The target is the ribosomal protein eL8/eL30/eS12/Gadd45 domain-containing protein from Eubacteriales.

Target sequence: MKDKVFNYLGLAARGRLIVNGYNTCIFMAGKGKIKLIIMAEDLSENSAKKMIKLAKSRNIPYRVYGDKESLSHITGRTDSGIFGITDENITKVILEEIDHKKS

Starting nanobody, numbered sequentially along the chain: EVQLVESGGGLVQPGGSLRLSCAASGFTYSGLVLGWFRQAPGQEREFVAAIFWSLGVKDYSDSAEGRFTISRDNAKNTVYLQMNSLKPEDTGVYFCARIRQNYNTGIADDWGQGTQVTVSS

A model of the two together, with the target as the first chain:
Amino acid sequence: MKDKVFNYLGLAARGRLIVNGYNTCIFMAGKGKIKLIIMAEDLSENSAKKMIKLAKSRNIPYRVYGDKESLSHITGRTDSGIFGITDENITKVILEEIDHKKS
Amino acid sequence: EVQLVESGGGLVQPGGSLRLSCAASGFTYSGLVLGWFRQAPGQEREFVAAIFWSLGVKDYSDSAEGRFTISRDNAKNTVYLQMNSLKPEDTGVYFCARIRQNYNTGIADDWGQGTQVTVSS
Repeated sequence: MKDKVFNYLGLAARGRLIVNGYNTCIFMAGKGKIKLIIMAEDLSENSAKKMIKLAKSRNIPYRVYGDKESLSHITGRTDSGIFGITDENITKVILEEIDHKKS
Repeated sequence: EVQLVESGGGLVQPGGSLRLSCAASGFTYSGLVLGWFRQAPGQEREFVAAIFWSLGVKDYSDSAEGRFTISRDNAKNTVYLQMNSLKPEDTGVYFCARIRQNYNTGIADDWGQGTQVTVSS
């Protein structure tokens, strides 16, 4: 795959450095374990709004990238539009790639 | 290649309303965040409102919350800022901008030319 962001997300999934789903991400963020939140571009507005509010309150960076189908494919996680990265190093490289693209 | 073109500014009395438009072209819409900044004379540009294009999620500065509404029209590739209950403090040049997704910092990469809003009796 030519998309470096998706490649890093796949690595995070295989390394068990990613969690997915709205409720799981909220729970793990409450424990201080989420370093980056990725939201699919086709996530419902209500879910996105709640997740952004949480991320802001806990100073967790967040980004919209990809859609549910693409993210589910590369991570092997079915029917999910919200992903939490639990590793600081993978977070750093993902952010650098997303922010460099200037979409 | 990328363009942001504002319109709708003008002179209005306190308590009045204005609707600003920003026509956007040349952008990839995945992850796109568009918004409005304003600049009063002698001041730095300040964040007013933003919208995540695909998600529809909106955010507002404290001064805009409750009085201004940001929205988008996908068919026209246009973002709007509806400004109600305008105050003299709202006077300034309003800029449409493409905002980086780490928008807590208010960093914008592309700017329009700006449109003047003057609130004066």

All structures and effects on binding here are computed predictions, not measurements.

## Trial 1: S54L and N102D

Where does the binder with S54L and N102D stand against the starting design, our first baseline? It is predicted to come out ahead. In CDR3, N102 only grazes target R63, whereas D102 forms a salt bridge with it and rests against target Y62. In CDR2, L54 trades a hydrogen bond to the backbone of target E41 for packing. The new charge pair plausibly helps, though neither change is tested alone. Both carry forward.

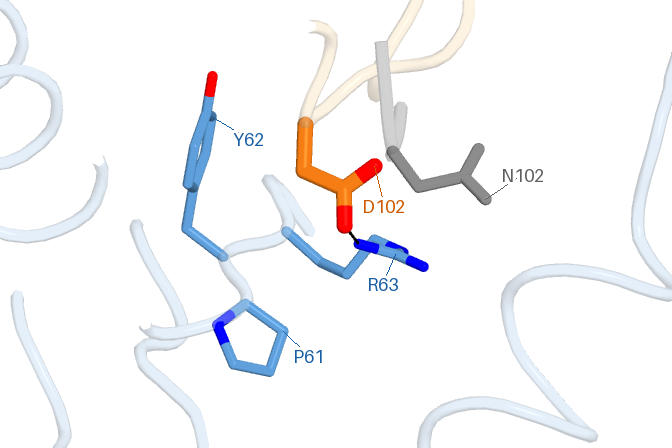
N102D beside target P61, Y62 and R63, with the old side chain gray, the new one orange and target residues blue. The close-ups each come from a single predicted structure, whose polar contacts are dashed; the text follows the consensus of the predictions, so the two can differ.

## Trial 2: Q101T and D102N

Should we expect Q101T with D102N to boost binding? No, expect a steep decline. The baseline's Q101 lies against target R63 and V64 and hydrogen-bonds to Y62 and V64. The variant has no reliable modelled placement, so its contacts are unknown. Removing the charge that pairs with target R63 may contribute. The baseline stays.

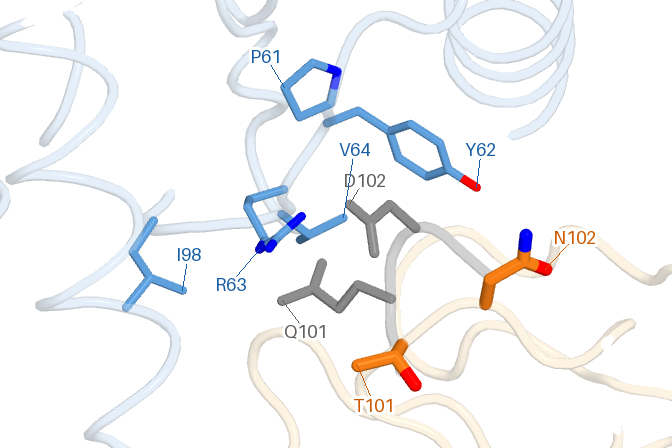
Q101T and D102N, overlaid on the baseline pose near target Y62, R63 and V64.

## Trial 3: S54, T101 and G103

Do L54S, Q101T and Y103G do anything to binding? Yes, they greatly strengthen it in the prediction. T101 gives up glutamine's contacts with target V64 but pairs backbone to backbone with target Y62, packs against it and hydrogen-bonds to R63. Where Y103 only brushes the target, G103 makes a backbone hydrogen bond with target I60. Position 54 touches target E41 either way.

Since Q101T also appears in trial 2, its value probably depends on its neighbors: glycine may let the loop settle along the target's strand. This variant becomes the baseline.

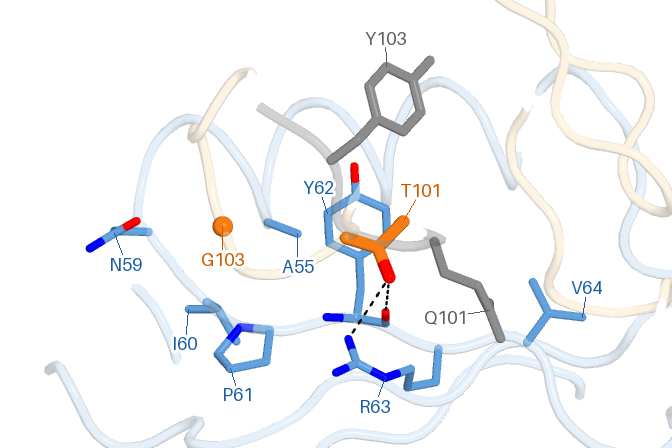
Q101T and Y103G alongside target N59 through V64.

## Trial 4: G31D, T101E and G103Y

How does a variant with G31D, T101E and G103Y compare with the baseline? It falls far behind in predicted binding and cannot be placed with confidence. All three original residues hydrogen-bond through their backbones: G31 to target K102, T101 to target Y62 and R63, and G103 to target I60. Larger side chains may prevent such a close approach. None is kept.

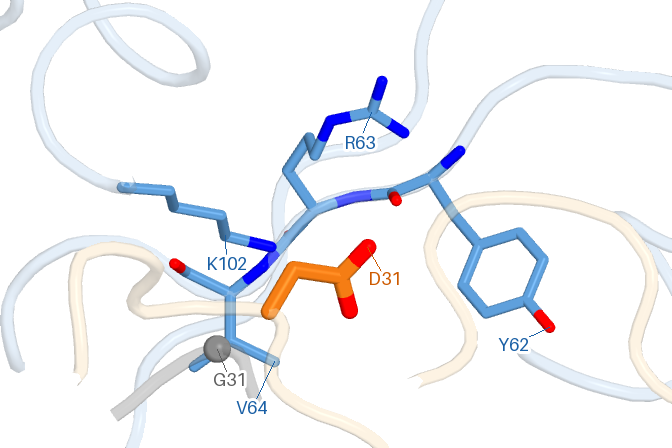
G31D, overlaid on the baseline pose near target R63, V64 and K102.

## Trial 5: N104R

Is N104R likely to improve binding? No, expect about the same. Arginine keeps the backbone hydrogen bond to target N59 but loses asparagine's packing against target K56, while a few contacts shift elsewhere. A bond made through the backbone needs no particular side chain, which may explain the tolerance. The baseline keeps N104.

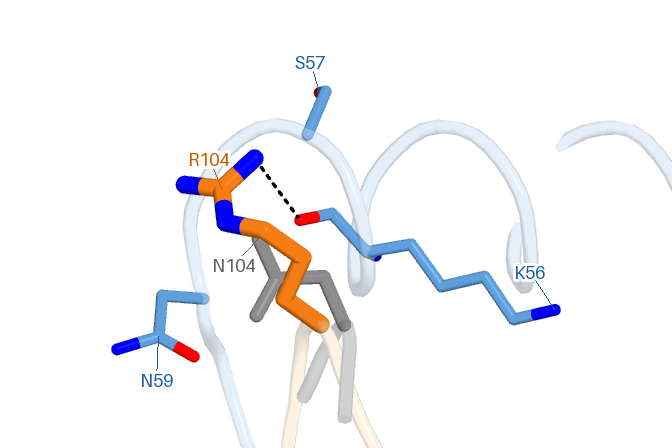
N104R near target K56, S57 and N59.

## Trial 6: S54G and D102T

Does pairing S54G with D102T affect binding at all? Yes, predicted binding weakens sharply, and no dependable pose emerges. Glycine removes the side chain beside target E41, and threonine cannot replace aspartate's salt bridge to target R63. The lost charge echoes trial 2, but again a second change clouds the cause. Both are dropped.

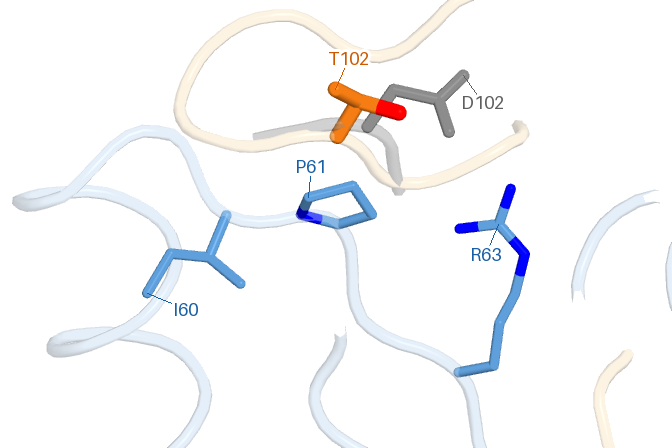
D102T near target I60, P61 and R63.

## Trial 7: T28S, R98Y and G103S

Where do T28S, R98Y and G103S leave the binder? Far behind the baseline, by prediction. S28 preserves a hydrogen bond to the backbone of target K101, and Y98 loses arginine's faint touch on target K102. S103 rests against target N59, but glycine's backbone bond with target I60 is gone, as is the bond from binder N104 to target N59. Even a small side chain at 103 may unsettle the loop, although it is not isolated here. The baseline holds.

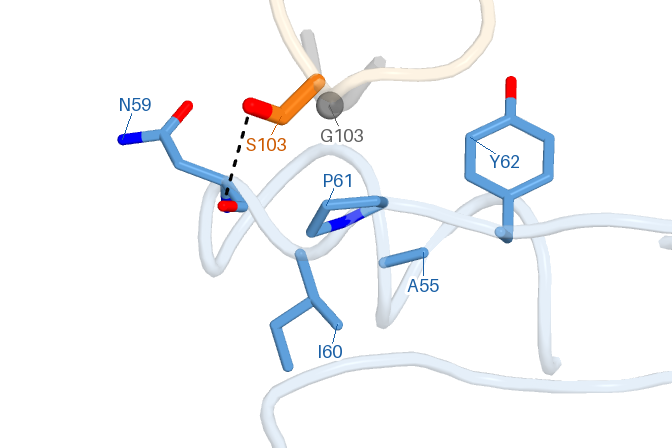
G103S near target N59, I60 and P61.

## Trial 8: S30G

Should we expect a boost from S30G? Yes, a gain is predicted. Serine and glycine both make only glancing contact with target E41 and V64, so the local contacts do not explain it. Elsewhere, binder L55 gains packing against target L43, perhaps because a more flexible CDR1 lets CDR2 adjust. S30G joins the baseline.

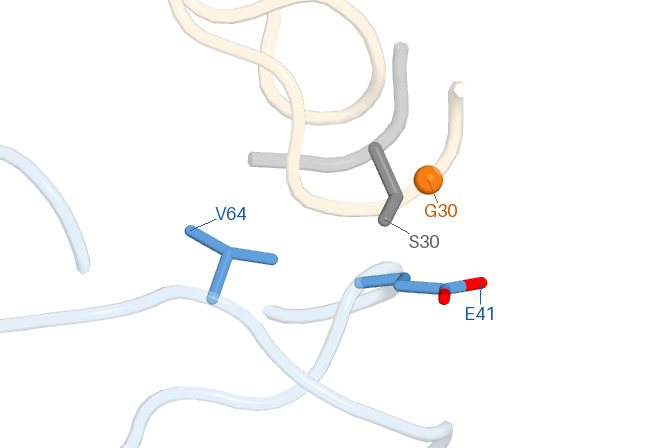
S30G near target E41 and V64.

## Trial 9: F52Y, L55H and R98K

Do F52Y, L55H and R98K make any difference to binding? Yes, they weaken it greatly in the model, leaving the pose uncertain. In the baseline, F52 sits against target I52 and Y62, and L55 against target L43, A48 and V64. This largely hydrophobic patch probably disfavors an added hydroxyl or a polar histidine. Lysine may also fail to reproduce the hydrogen bond from R98 to the backbone of target D99. Nothing carries forward.

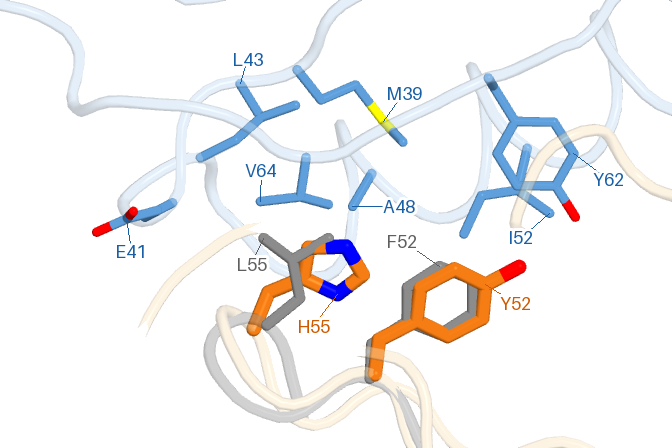
F52Y and L55H, overlaid on the baseline pose near target L43, A48, I52, Y62 and V64.

## Trial 10: F52L and V57S

How does F52L with V57S rank against the baseline? Its predicted binding is far poorer, with no trustworthy pose. Leucine removes the aromatic ring that meets target I52 and Y62, while serine replaces a valine nestled against target K49 and I52. Both reduce the nonpolar surface offered to the target's helix, a likely cost that cannot be divided between them. The baseline stays.

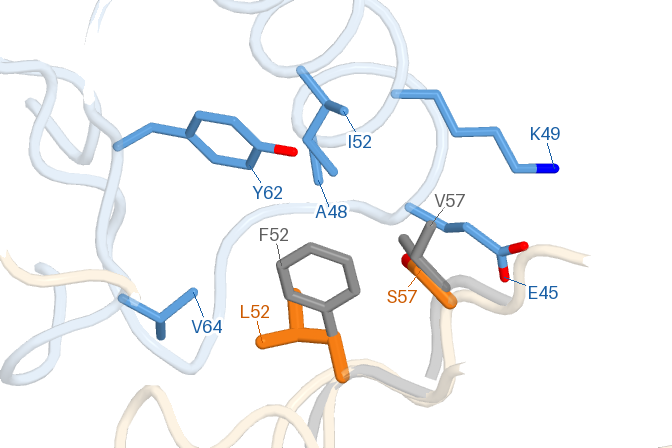
F52L and V57S, overlaid on the baseline pose near target K49, I52 and Y62.

## Trial 11: G103L

Is G103L likely to strengthen binding? No, expect a large decline. Glycine's backbone bond with target I60 gives way to one from L103 to target Y62, and binder T101 loses its hydrogen bonds and packing with that tyrosine. The bulkier residue appears to shift the loop's alignment along the strand. This single change supports what trials 3, 4 and 7 suggest about glycine, and G103 stays.

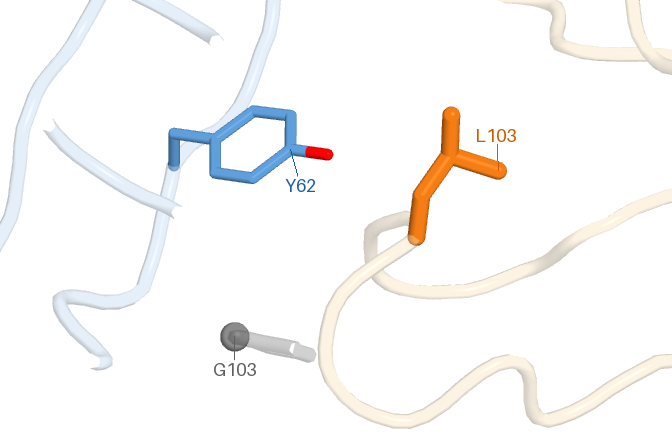
G103L near target Y62, with the earlier binder overlaid on the new pose.

## Trial 12: T28N and R100L

Do T28N and R100L alter binding? Yes, they are predicted to strengthen it. T28 has no steady contact in the baseline, and N28 just reaches target Y65. L100 lies against target D99, as arginine does, while binder D109 gains a salt bridge with target K101. Removing a positive charge may ease that lysine's approach, but the credit belongs to the pair. Both enter the baseline.

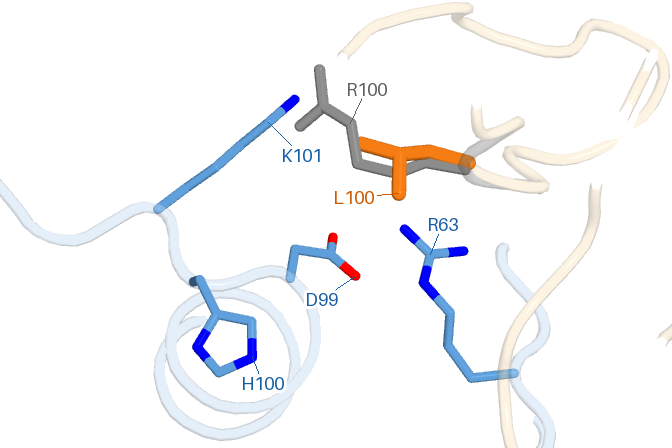
R100L near target R63, D99, H100 and K101.

## Trial 13: S54I and D59W

Where does the variant with S54I and D59W stand? It is predicted to trail the baseline by a wide margin, and its placement is unreliable. Tryptophan cannot form the salt bridge that D59 makes with target K56, and isoleucine puts a branched, nonpolar group beside target E41. Since leucine at 54 is tolerated in trial 1, suspicion leans toward D59W, without proof. Neither is kept.

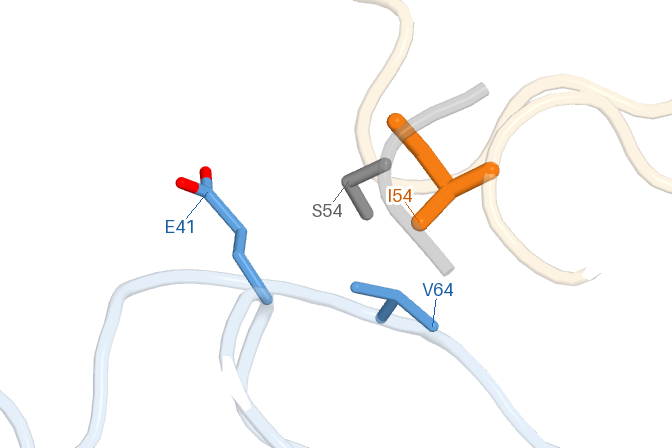
S54I near target E41 and V64.

## Trial 14: N28W, R98N and D102W

Should N28W, R98N and D102W raise affinity? No, expect a severe drop, with no convincing pose. The shorter N98 may not reach target D99, which R98 both touches and hydrogen-bonds. In this baseline N28 only skims target Y65, and D102 only skims target N59, I60, P61 and R63, so a lost salt bridge is not an evident cause. The tryptophans may simply lack room. The baseline holds.

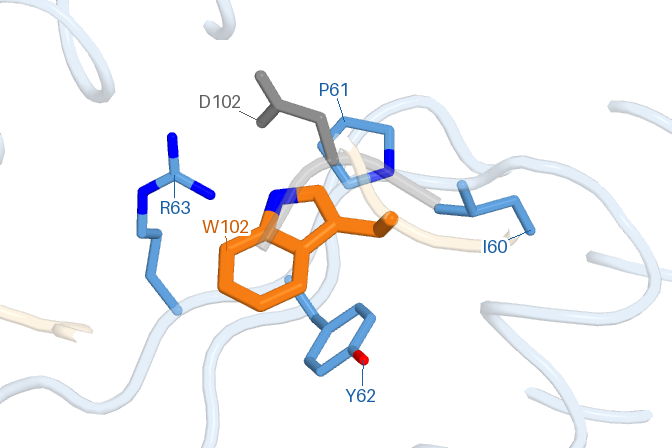
D102W near target I60, P61, Y62 and R63.

## Trial 15: F52M and S54R

Does F52M with S54R have any effect on binding? Yes, computed binding is much weaker, and the variant's position on the target is unclear. Flexible methionine may fit target I52 and Y62 less well than a flat ring. Arginine could in principle pair with target E41, but any such benefit fails to rescue the combination. Both are set aside.

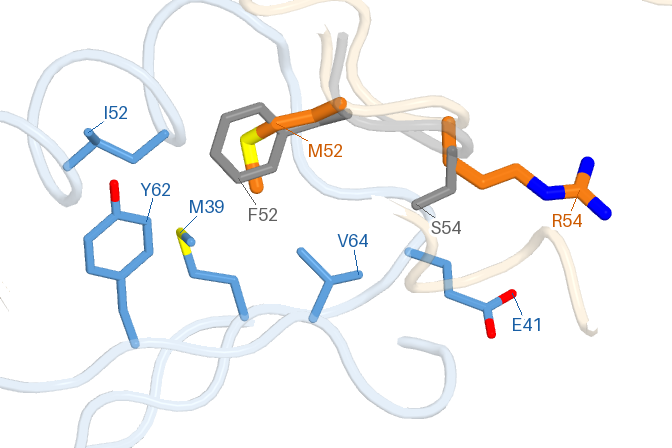
F52M and S54R near target E41, I52, Y62 and V64.

## Trial 16: S54K

Where does S54K alone stand relative to the baseline? Behind it in predicted binding. Lysine lies against target E41 just as serine does, and no salt bridge appears despite the opposite charges. The contacts do not explain the decline, though confining a long, charged side chain without pairing it could be costly. S54 stays.

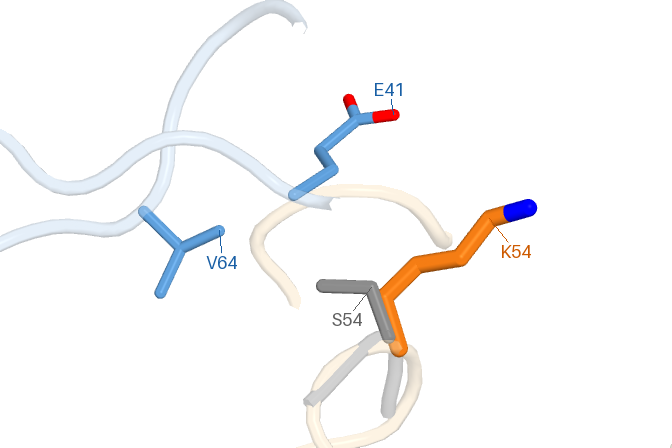
S54K near target E41 and V64.

## Trial 17: T101V

Can we expect T101V to improve binding? No, a large decline is predicted. Valine has nearly threonine's shape, with a methyl in place of the hydroxyl. It keeps the packing against target Y62 and its own backbone's bond to target R63, but loses the other hydrogen bonds to both. The salt bridge from binder D109 to target K101 also disappears. The hydroxyl therefore seems to help hold the loop against the strand, and T101 stays.

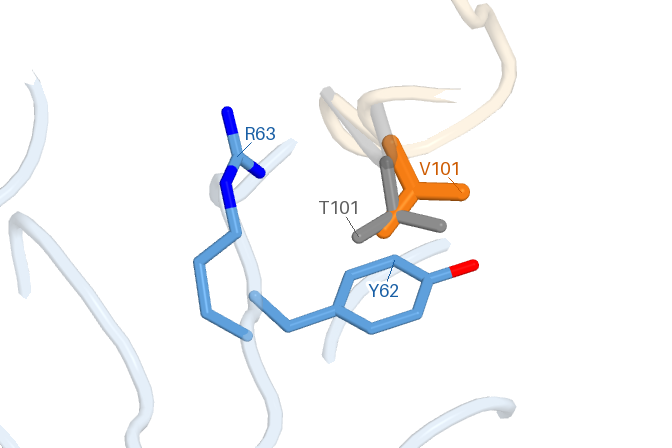
T101V near target Y62 and R63.

## What this target wants

The best design overall is the baseline from trial 12, predicted to bind far better than the start and modelled with a confident interface. It carries T28N, S30G, R100L, Q101T, N102D and Y103G.

Final sequence: EVQLVESGGGLVQPGGSLRLSCAASGFNYGGLVLGWFRQAPGQEREFVAAIFWSLGVKDYSDSAEGRFTISRDNAKNTVYLQMNSLKPEDTGVYFCARILTDGNTGIADDWGQGTQVTVSS

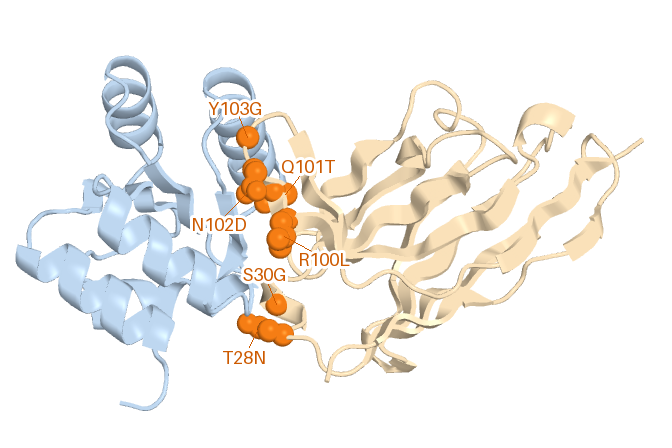
The final complex, with the target pale blue, the binder pale orange and side chains that differ from the start as orange spheres.

The predictions favor a CDR3 that hydrogen-bonds closely along target I60, Y62 and R63. Single changes give the clearest evidence for threonine at binder position 101 and glycine at 103. Aspartate at 102 accompanies the better designs, though its salt bridge does not persist. Binder R98 and L100 meet target D99, and binder D109 pairs with target K101. Binder position 104 accepts asparagine or arginine, and in CDR1 glycine is preferred to serine at 30.

In CDR2, the predictions favor aromatic F52 and nonpolar L55 and V57 over the patch around target L43, I52, Y62 and V64, with acidic D59 facing target K56. These preferences rest on combined changes, so they are less certain individually.

The predictions argue against adding a side chain at binder position 103, removing the hydroxyl at 101 or placing lysine at 54, and more tentatively against making the hydrophobic CDR2 contacts polar or replacing the aspartates at 59 and 102.